Researcher: The target is the large ribosomal subunit protein uL23 from Candidatus Micrarchaeota, and the binder is an 85-residue minibinder.

Target sequence: MSILMYPIGTEKAITEISKDNMITYVVDLDSTKYEIKKEFEKQFNVKVDKVRVINTPKNKKHAFIKLKKEFNASDVAMKLKLV

Starting binder: SEHYRRLKEIKRRVLDIVKDKPKSYAKAIEYGGRNYKSDLELGKGYEEALEYILDNYGDDFSDRDRHRLKKLYDRTDDIIDELEQ

Computed backbone of the complex, before any changes:
């Protein structure tokens, strides 16, 4: 099963792209922060600074993926058609 | 401190997982913890060591032990988050 399922494009998540250099993703429930970081770096050819995760009441896992300063989350968001 | 005790336990578990591997694996985690000045610096050192082991030697482990190392990475990162609050 793919670790990165689909990006979240809510108004809050879109604001965080430019404000926090961050992409928000729905990820596989059984994935680890390490796996999410490596898969995101591989798929988008970027370096990740930090992954934070939450499990939602609907039994989904959301990942908040902050990129290193050398990389621009807005560029990734354009590839994902979020902007 | 509680954070130091948790980090020490993480190190012990890493050493247990790598005990039958070349000594360089254990040295990675020992080196990551050298000369730390704070629990935060120790946590960052252990996180780097876990990432290094997983990135460079992950295929040397069973699926179970590789998963255990990934969980220890996540646990270490959680401790770093708490220390940065």
């Amino acid at each position: 099963m793919s670790i990165l399922m689909y990006p979240i494009g809510t108004e809050k998540a879109i604001t965080e792209i430019s404000k926090d250099n961050m992409i928000t993703y729905v990820v596989d429930l059984d994935s680890t922060k390490y796996e999410i970081k490596k898969e995101f770096e591989k798929q988008f050819n970027v370096k990740v600074d930090k992954v934070r995760v939450i499990n939602t009441p609907k039994n989904k896992k959301h990942a908040f993926i902050k990129l290193k300063k050398e990389f621009n989350a807005s560029d990734v968001a354009m590839k994902l058609k979020l902007v | 401190s509680e954070h130091y005790r948790r980090l020490k336990e993480i190190k012990r578990r890493v050493l247990d997982i790598v005990k039958d591997k070349p000594k360089s694996y254990a040295k990675a985690i020992e080196y990551g913890g050298r000369n730390y000045k704070s629990d935060l610096e120790l946590g960052k050192g252990y996180e780097e060591a876990l990432e290094y082991i997983l990135d460079n030697y992950g295929d040397d482990f069973s699926d179970r032990d590789r998963h255990r190392l990934k969980k220890l990475y996540d646990r270490t990162d959680d401790i770093i988050d708490e220390l940065e609050q």

What is the site like?

Modeller: The structures and binding changes here all come from computational prediction, with nothing measured in the lab. The site is largely positive. A target helix presents Lys33, Tyr34, Glu35, Lys37 and Lys38, a strand adds Lys50, Val51 and Arg52, and a loop supplies Asp30 and Thr32. The binder meets them with helices 3 and 4.

Researcher: The first mutant changes binder Asn35 to Asp in a loop, Tyr57 to His in helix 3 and His67 to Arg in helix 4. None of the old residues has a steady target contact. What happens?

Modeller: The modelled interface improves, and this becomes the working design. Arg67 hydrogen bonds to the backbone of target Asp30 and forms a salt bridge with target Glu35. Its long, positive side chain plausibly explains the gain, though it is not tested alone.

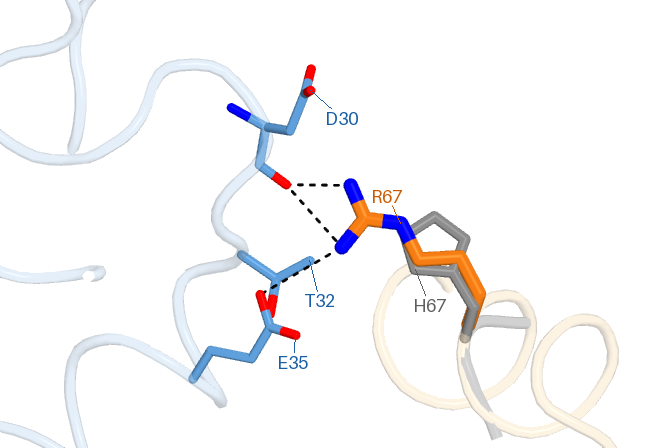
His67 to Arg near target Asp30, Thr32 and Glu35, with the old side chain gray, the new one orange and target residues blue. Only one of the repeated predictions is pictured each time, with dashes for its possible hydrogen bonds; the text follows the consensus of the predictions, so the two can differ.

Researcher: Next come Leu54 to Met in helix 3, and Asp77 to Asn, Asp78 to Asn and Glu84 to Phe in helix 4. Leu54 rests against target Tyr34, both aspartates pair with target Lys33, and Asp77 also pairs with target Lys50, which Glu84 grazes.

Modeller: This ranks far worse than the working design, and the binder cannot be placed reliably. Neutralizing two acids that face lysines is a likely contributor.

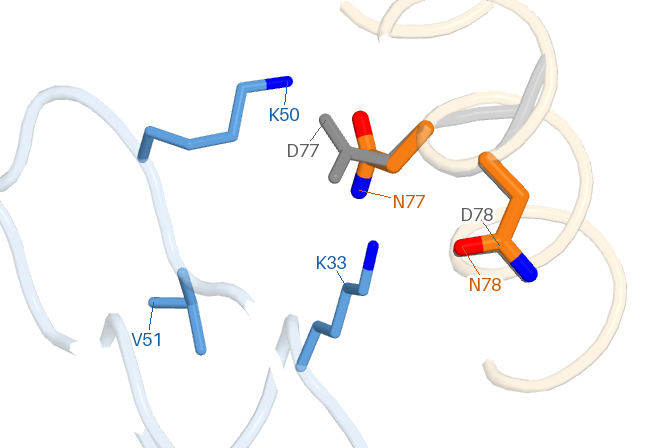
Asp77 to Asn and Asp78 to Asn, overlaid on the earlier pose, with target Lys33, Lys50 and Val51.

Researcher: What about Arg67 to Glu, Tyr73 to Phe and Asp81 to Tyr, all in helix 4? Arg67 holds target Asp30 and Glu35, Tyr73 lies against target Lys33 and Tyr34, and Asp81 forms salt bridges with target Lys33, Lys50 and Arg52.

Modeller: Together they are predicted to impair binding. Glu67 puts a negative charge beside target Glu35, Phe73 touches only target Tyr34, and Tyr81 leans on target Arg52 with no salt bridges. Poorer charge matching is the probable cause.

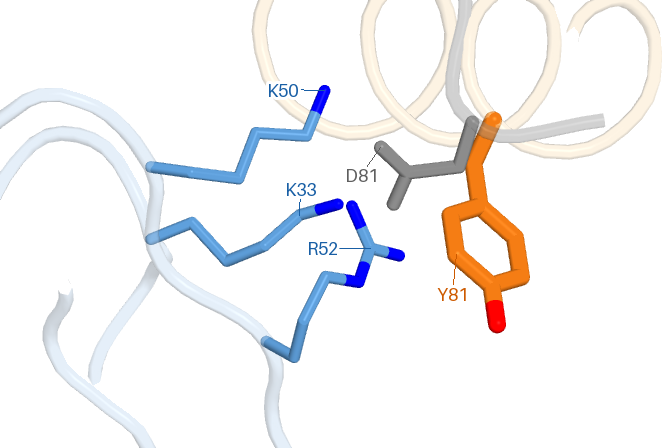
Asp81 to Tyr with target Lys33, Lys50 and Arg52.

Researcher: And Asp77 to Glu alone, where the aspartate pairs with target Lys33 and Lys50?

Modeller: The modelled interface deteriorates sharply. Glu77 still touches target Lys33 but loses both salt bridges, and binder Asp81 loses its own bridge to that lysine. Binder Glu84 gains one to target Lys50, without making up the difference. Since the charge is unchanged, the extra methylene seems to upset the geometry of the network.

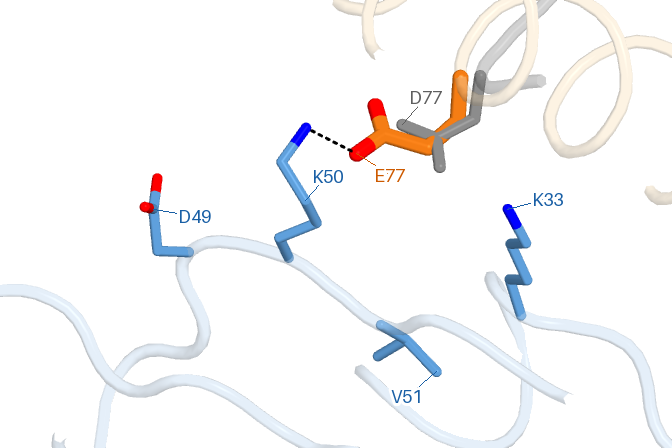
Asp77 to Glu with target Lys33, Asp49, Lys50 and Val51.

Researcher: Take Glu51 to Trp, Asp81 to Gly and Glu84 to Ser. Glu51, in helix 3, pairs with target Lys37 and Lys38. Asp81 engages the target's basic cluster of Lys33, Lys50 and Arg52, and Glu84 sits at its edge.

Modeller: That mutant ranks far worse. Trp51 lies against target Tyr34, Lys37 and Lys38, Gly81 hardly reaches target Lys50, and Ser84 has no steady partner. Binder Asp55 also loses its hydrogen bond to target Tyr34, and binder Lys70 its contact with target Thr32. Added bulk apparently cannot replace the lost charge pairs.

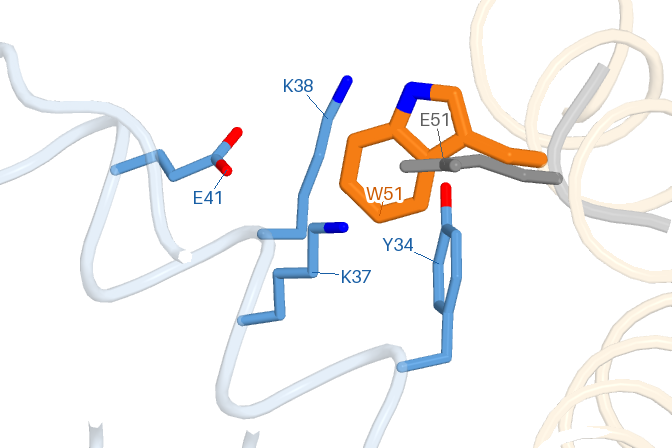
Glu51 to Trp with target Tyr34, Lys37, Lys38 and Glu41.

Researcher: How about Leu54 to Phe, Arg67 to Glu, Asp74 to Glu and Glu84 to Asp? Asp74, in helix 4, nestles against target Thr32 and Lys33 and hydrogen bonds to the backbone of target Lys33 and Tyr34. The others touch target Tyr34, Asp30, Glu35 and, faintly, Lys50.

Modeller: These are predicted to diminish binding greatly, leaving no dependable arrangement. Asp74 appears to cap the start of the target helix, where backbone amides welcome an acid, and a longer side chain may fit poorly. The charge reversal at binder position 67 could also contribute.

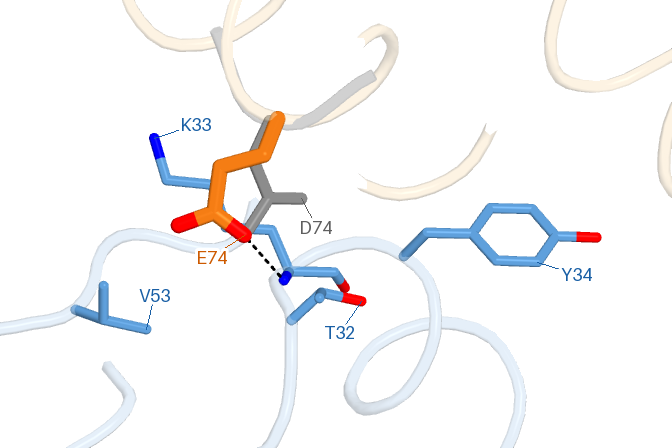
Asp74 to Glu with target Thr32, Lys33, Tyr34 and Val53.

Researcher: What does Asp81 to Ala do by itself, given the aspartate's bridges to the target's basic cluster?

Modeller: It ranks worse. Ala81 makes no steady target contact. This isolates the value of Asp81, which probably lies in placing a carboxylate among several positive groups.

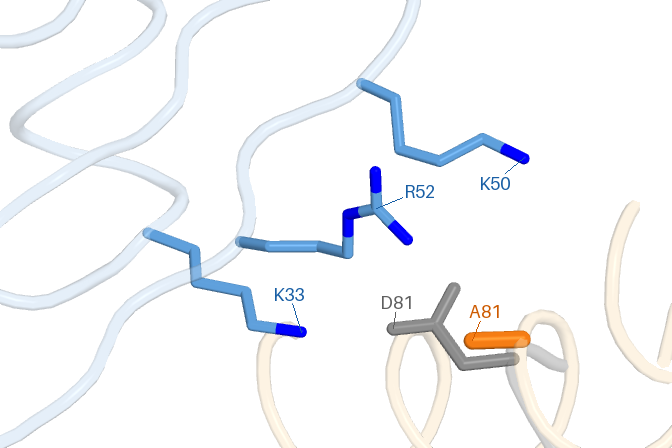
Asp81 to Ala with target Lys33, Lys50 and Arg52.

Researcher: Now Asp55 to Glu, Asp77 to Phe and Asp81 to Asn. Asp55, in helix 3, hydrogen bonds to target Tyr34 and pairs with target Lys38, while the other two engage the basic cluster.

Modeller: The modelled interface deteriorates badly. Glu55 keeps the hydrogen bond but loses the salt bridge. Phe77 spreads over target Lys37, Asp49, Lys50 and Val51, Asn81 touches target Lys50, and binder Glu84 ends up near the like charge of target Asp49. All three positions lose their ion pairs, which likely outweighs the new packing.

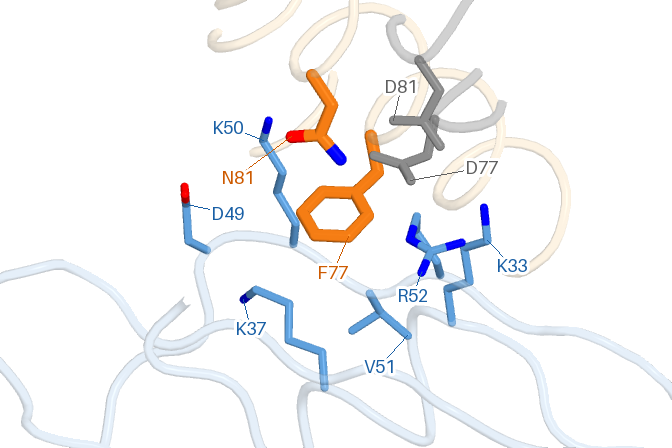
Asp77 to Phe and Asp81 to Asn with target Lys33, Lys37, Asp49, Lys50, Val51 and Arg52.

Researcher: Another mutant has Leu54 to Gln, Asp78 to Glu and Asp81 to Asn. The old residues meet target Tyr34, target Lys33 and the basic cluster, respectively.

Modeller: It ranks far worse, with a placement too uncertain to read contacts from. A polar amide may suit the tyrosine ring less than leucine does, and Asn81 gives up a useful charge.

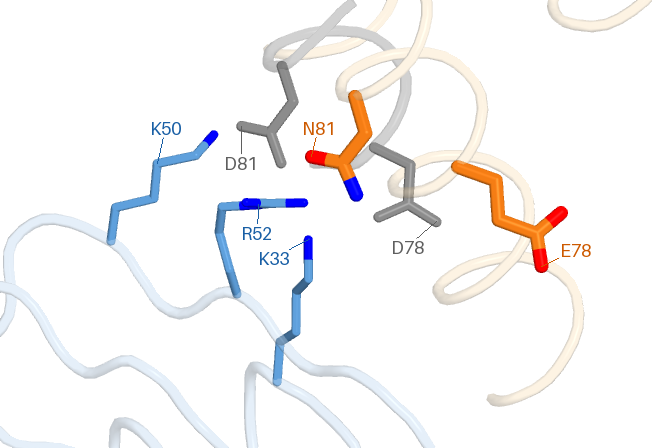
Asp81 to Asn and Asp78 to Glu with target Lys33, Lys50 and Arg52.

Researcher: What of Leu54 to Glu, Tyr73 to Phe, Asp74 to Ser and Asp78 to Thr? Between them, the originals surround target Thr32, Lys33 and Tyr34.

Modeller: The set is predicted to impair binding severely, and no trustworthy complex emerges. Putting a charge at a hydrophobic contact while removing two acids near target Lys33 may undermine the whole patch.

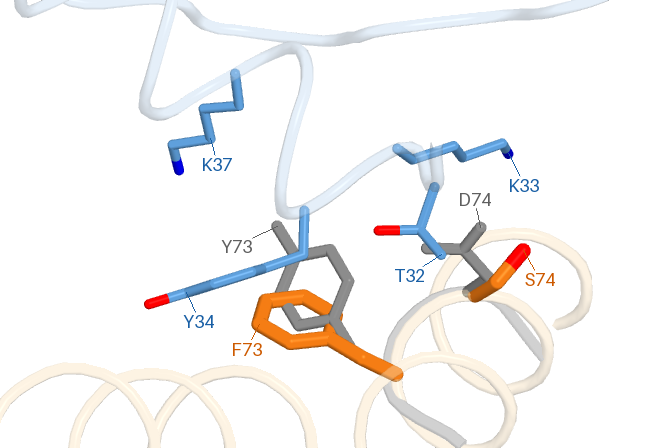
Asp74 to Ser and Tyr73 to Phe, overlaid on the earlier pose, with target Thr32, Lys33, Tyr34 and Lys37.

Researcher: Consider Leu54 to Val, Asp74 to Glu and Ile80 to Val. Leu54 meets target Tyr34, Asp74 holds the target backbone, and Ile80, in helix 4, just brushes target Lys50.

Modeller: Although chemically conservative, the mutant ranks far worse and has no convincing position on the target. Side-chain length and shape seem to matter, but the blame cannot be assigned to one substitution.

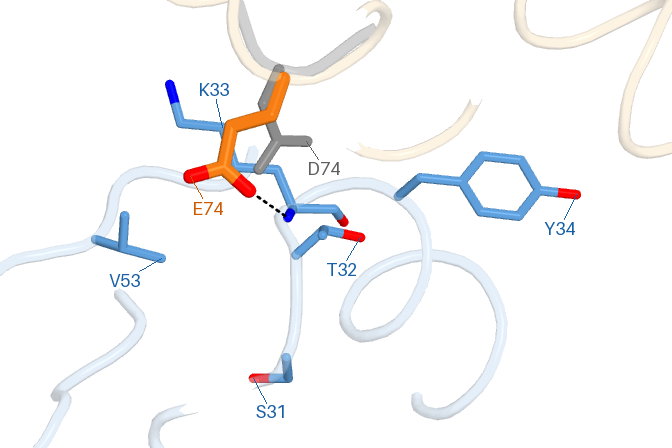
Asp74 to Glu with target Ser31, Thr32, Lys33, Tyr34 and Val53.

Researcher: And Leu54 to Met, Asp74 to Tyr, Asp78 to Tyr and Asp81 to Glu? These positions contact target Thr32 through Tyr34, along with Lys50 and Arg52.

Modeller: The modelled interface deteriorates greatly, and its contacts become uncertain. Bulky, neutral tyrosines probably cannot do the job of short acids beside target Lys33.

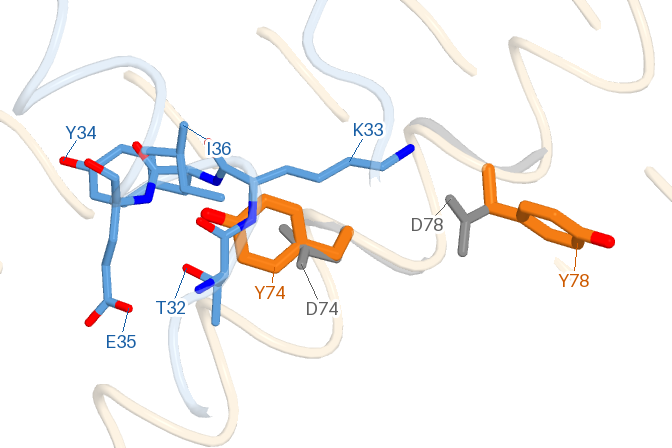
Asp74 to Tyr and Asp78 to Tyr, overlaid on the earlier pose, with target Thr32 through Ile36.

Researcher: Next are Glu51 to Tyr, Arg67 to His, Asp74 to Pro and Asp81 to Glu. Asp74 bonds to the target backbone, and the rest pair with target Lys37 and Lys38, target Glu35 and the basic cluster, respectively.

Modeller: This is predicted to diminish binding steeply, with the docking left unresolved. Proline's side chain cannot accept hydrogen bonds, and tyrosine and histidine are poor stand-ins for charged residues, so several losses may add up.

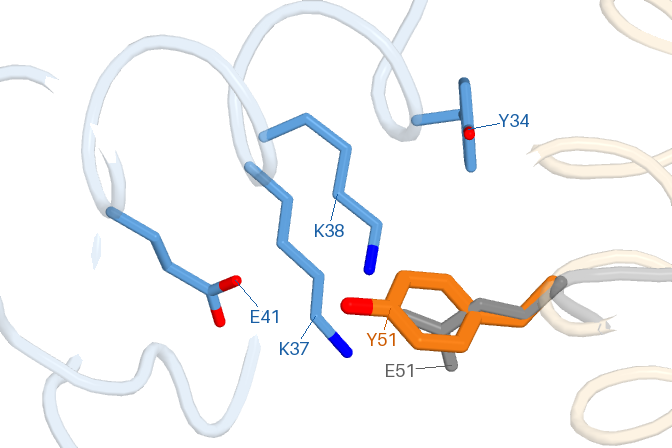
Glu51 to Tyr, overlaid on the earlier pose, with target Tyr34, Lys37, Lys38 and Glu41.

Researcher: What about Tyr25 to Ile, in binder helix 2? The tyrosine has no steady target contact.

Modeller: It ranks better and is carried into the working design. Ile25 has no steady target partner either, so the contacts do not explain the gain.

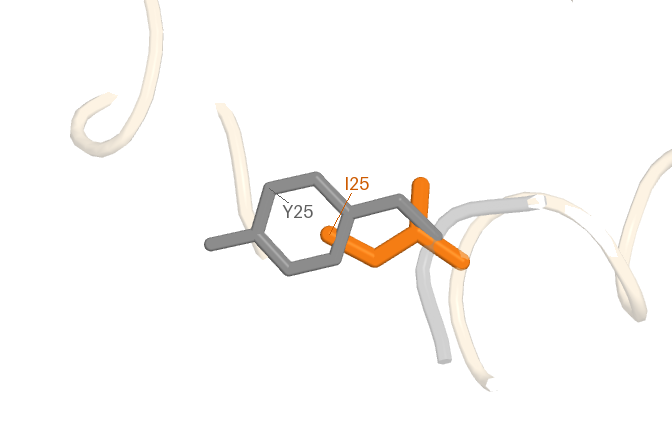
Tyr25 to Ile, with no target residue near enough to draw.

Researcher: Take Asp55 to Gln, Arg67 to Asn and Lys70 to Gln. Asp55 engages target Tyr34 and Lys38. Lys70, in helix 4, lies across target Thr32, Tyr34 and Glu35 and, like Arg67, pairs with that glutamate.

Modeller: Against the updated working design it ranks far worse, and where the binder sits is unclear. Neutral amides cannot form salt bridges, so target Glu35 and Lys38 presumably lose partners.

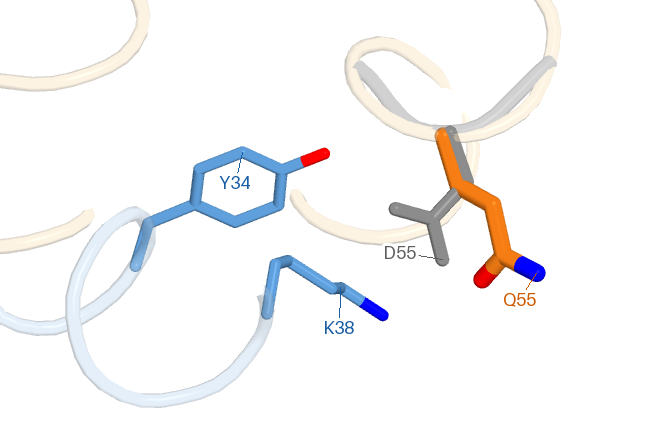
Asp55 to Gln, overlaid on the earlier pose, with target Tyr34 and Lys38.

Researcher: How about His3 to Pro and Lys11 to Tyr in binder helix 1, Ile29 to Glu in helix 2 and Asp60 to Glu in helix 3? None of the originals consistently touches the target.

Modeller: The combination is predicted to boost binding, and all four join the working design. The new residues also lack steady target contacts, which leaves both the reason and each one's share unknown.

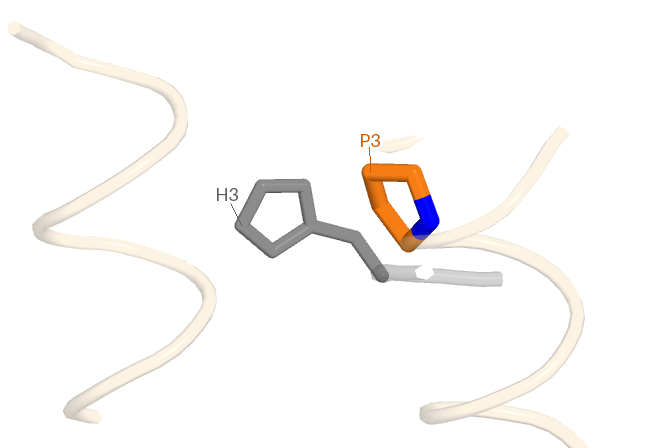
His3 to Pro, with no target residue close enough to show.

Researcher: And Lys70 to Ile, Asp74 to Glu and Asp78 to Tyr? Lys70 pairs with target Glu35, Asp74 bonds to the backbone of target Lys33 and Tyr34, and Asp78 pairs with target Lys33.

Modeller: Here the modelled interface deteriorates sharply. Ile70 still touches target Thr32 and Tyr34, and Tyr78 rests on target Lys33, but both salt bridges vanish. Glu74 keeps the backbone bond only to target Lys33. Binder Arg67 loses its bond to target Asp30, and binder Glu51 approaches the like charge of target Glu41. Packing seems insufficient once these polar links go.

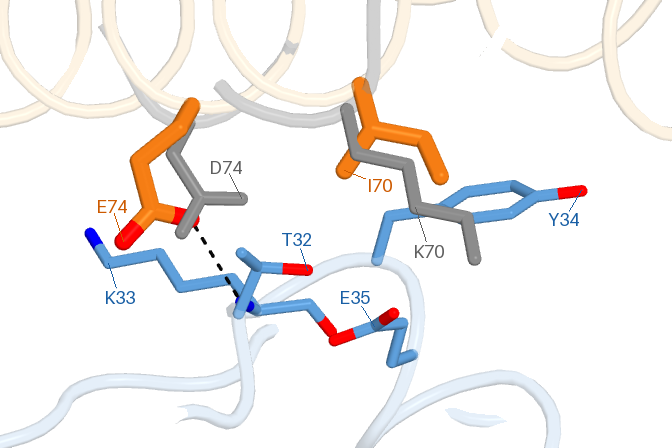
Asp74 to Glu and Lys70 to Ile with target Thr32, Lys33, Tyr34 and Glu35.

Researcher: Which design is best overall?

Modeller: The one carrying His3 to Pro, Lys11 to Tyr, Tyr25 to Ile, Ile29 to Glu, Asn35 to Asp, Tyr57 to His, Asp60 to Glu and His67 to Arg. It ranks far better than the start, and its interface is predicted with confidence.

Final binder: SEPYRRLKEIYRRVLDIVKDKPKSIAKAEEYGGRDYKSDLELGKGYEEALEYILDNHGDEFSDRDRRRLKKLYDRTDDIIDELEQ

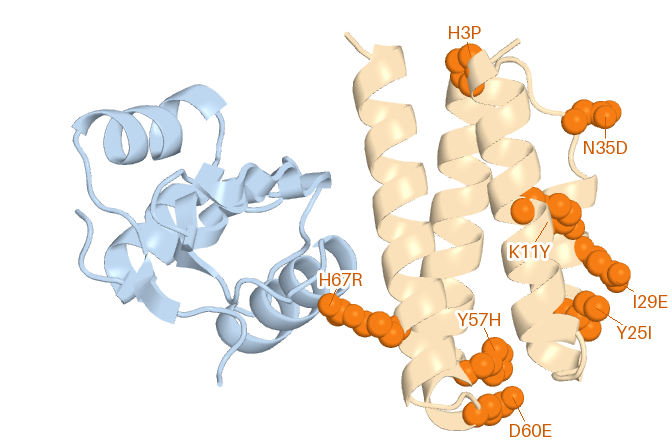
The final complex, with the target pale blue, the binder pale orange and side chains that differ from the start as orange spheres.

Researcher: So what does this target want from a binder?

Modeller: The predictions favor matched charges at the right reach. On binder helix 4, that means Asp77, Asp78 and Asp81 facing the target's Lys33, Lys50 and Arg52 cluster, Asp74 at the backbone of target Lys33 and Tyr34, and positive Arg67 and Lys70 beside target Glu35. On helix 3, acidic Glu51 meets target Lys37 and Lys38, and Asp55 meets target Tyr34 and Lys38. Binder Leu54 and Tyr73 give target Tyr34 a hydrophobic surface.

Among these positions, the evidence is cleanest for Asp77 and Asp81, since the others change only in combination. The predictions argue against neutralizing or reversing these charges, trading them for aromatic bulk, or assuming that Glu can replace Asp. Every favored mutant keeps the original contact residues and changes only positions that had no steady hold on the target.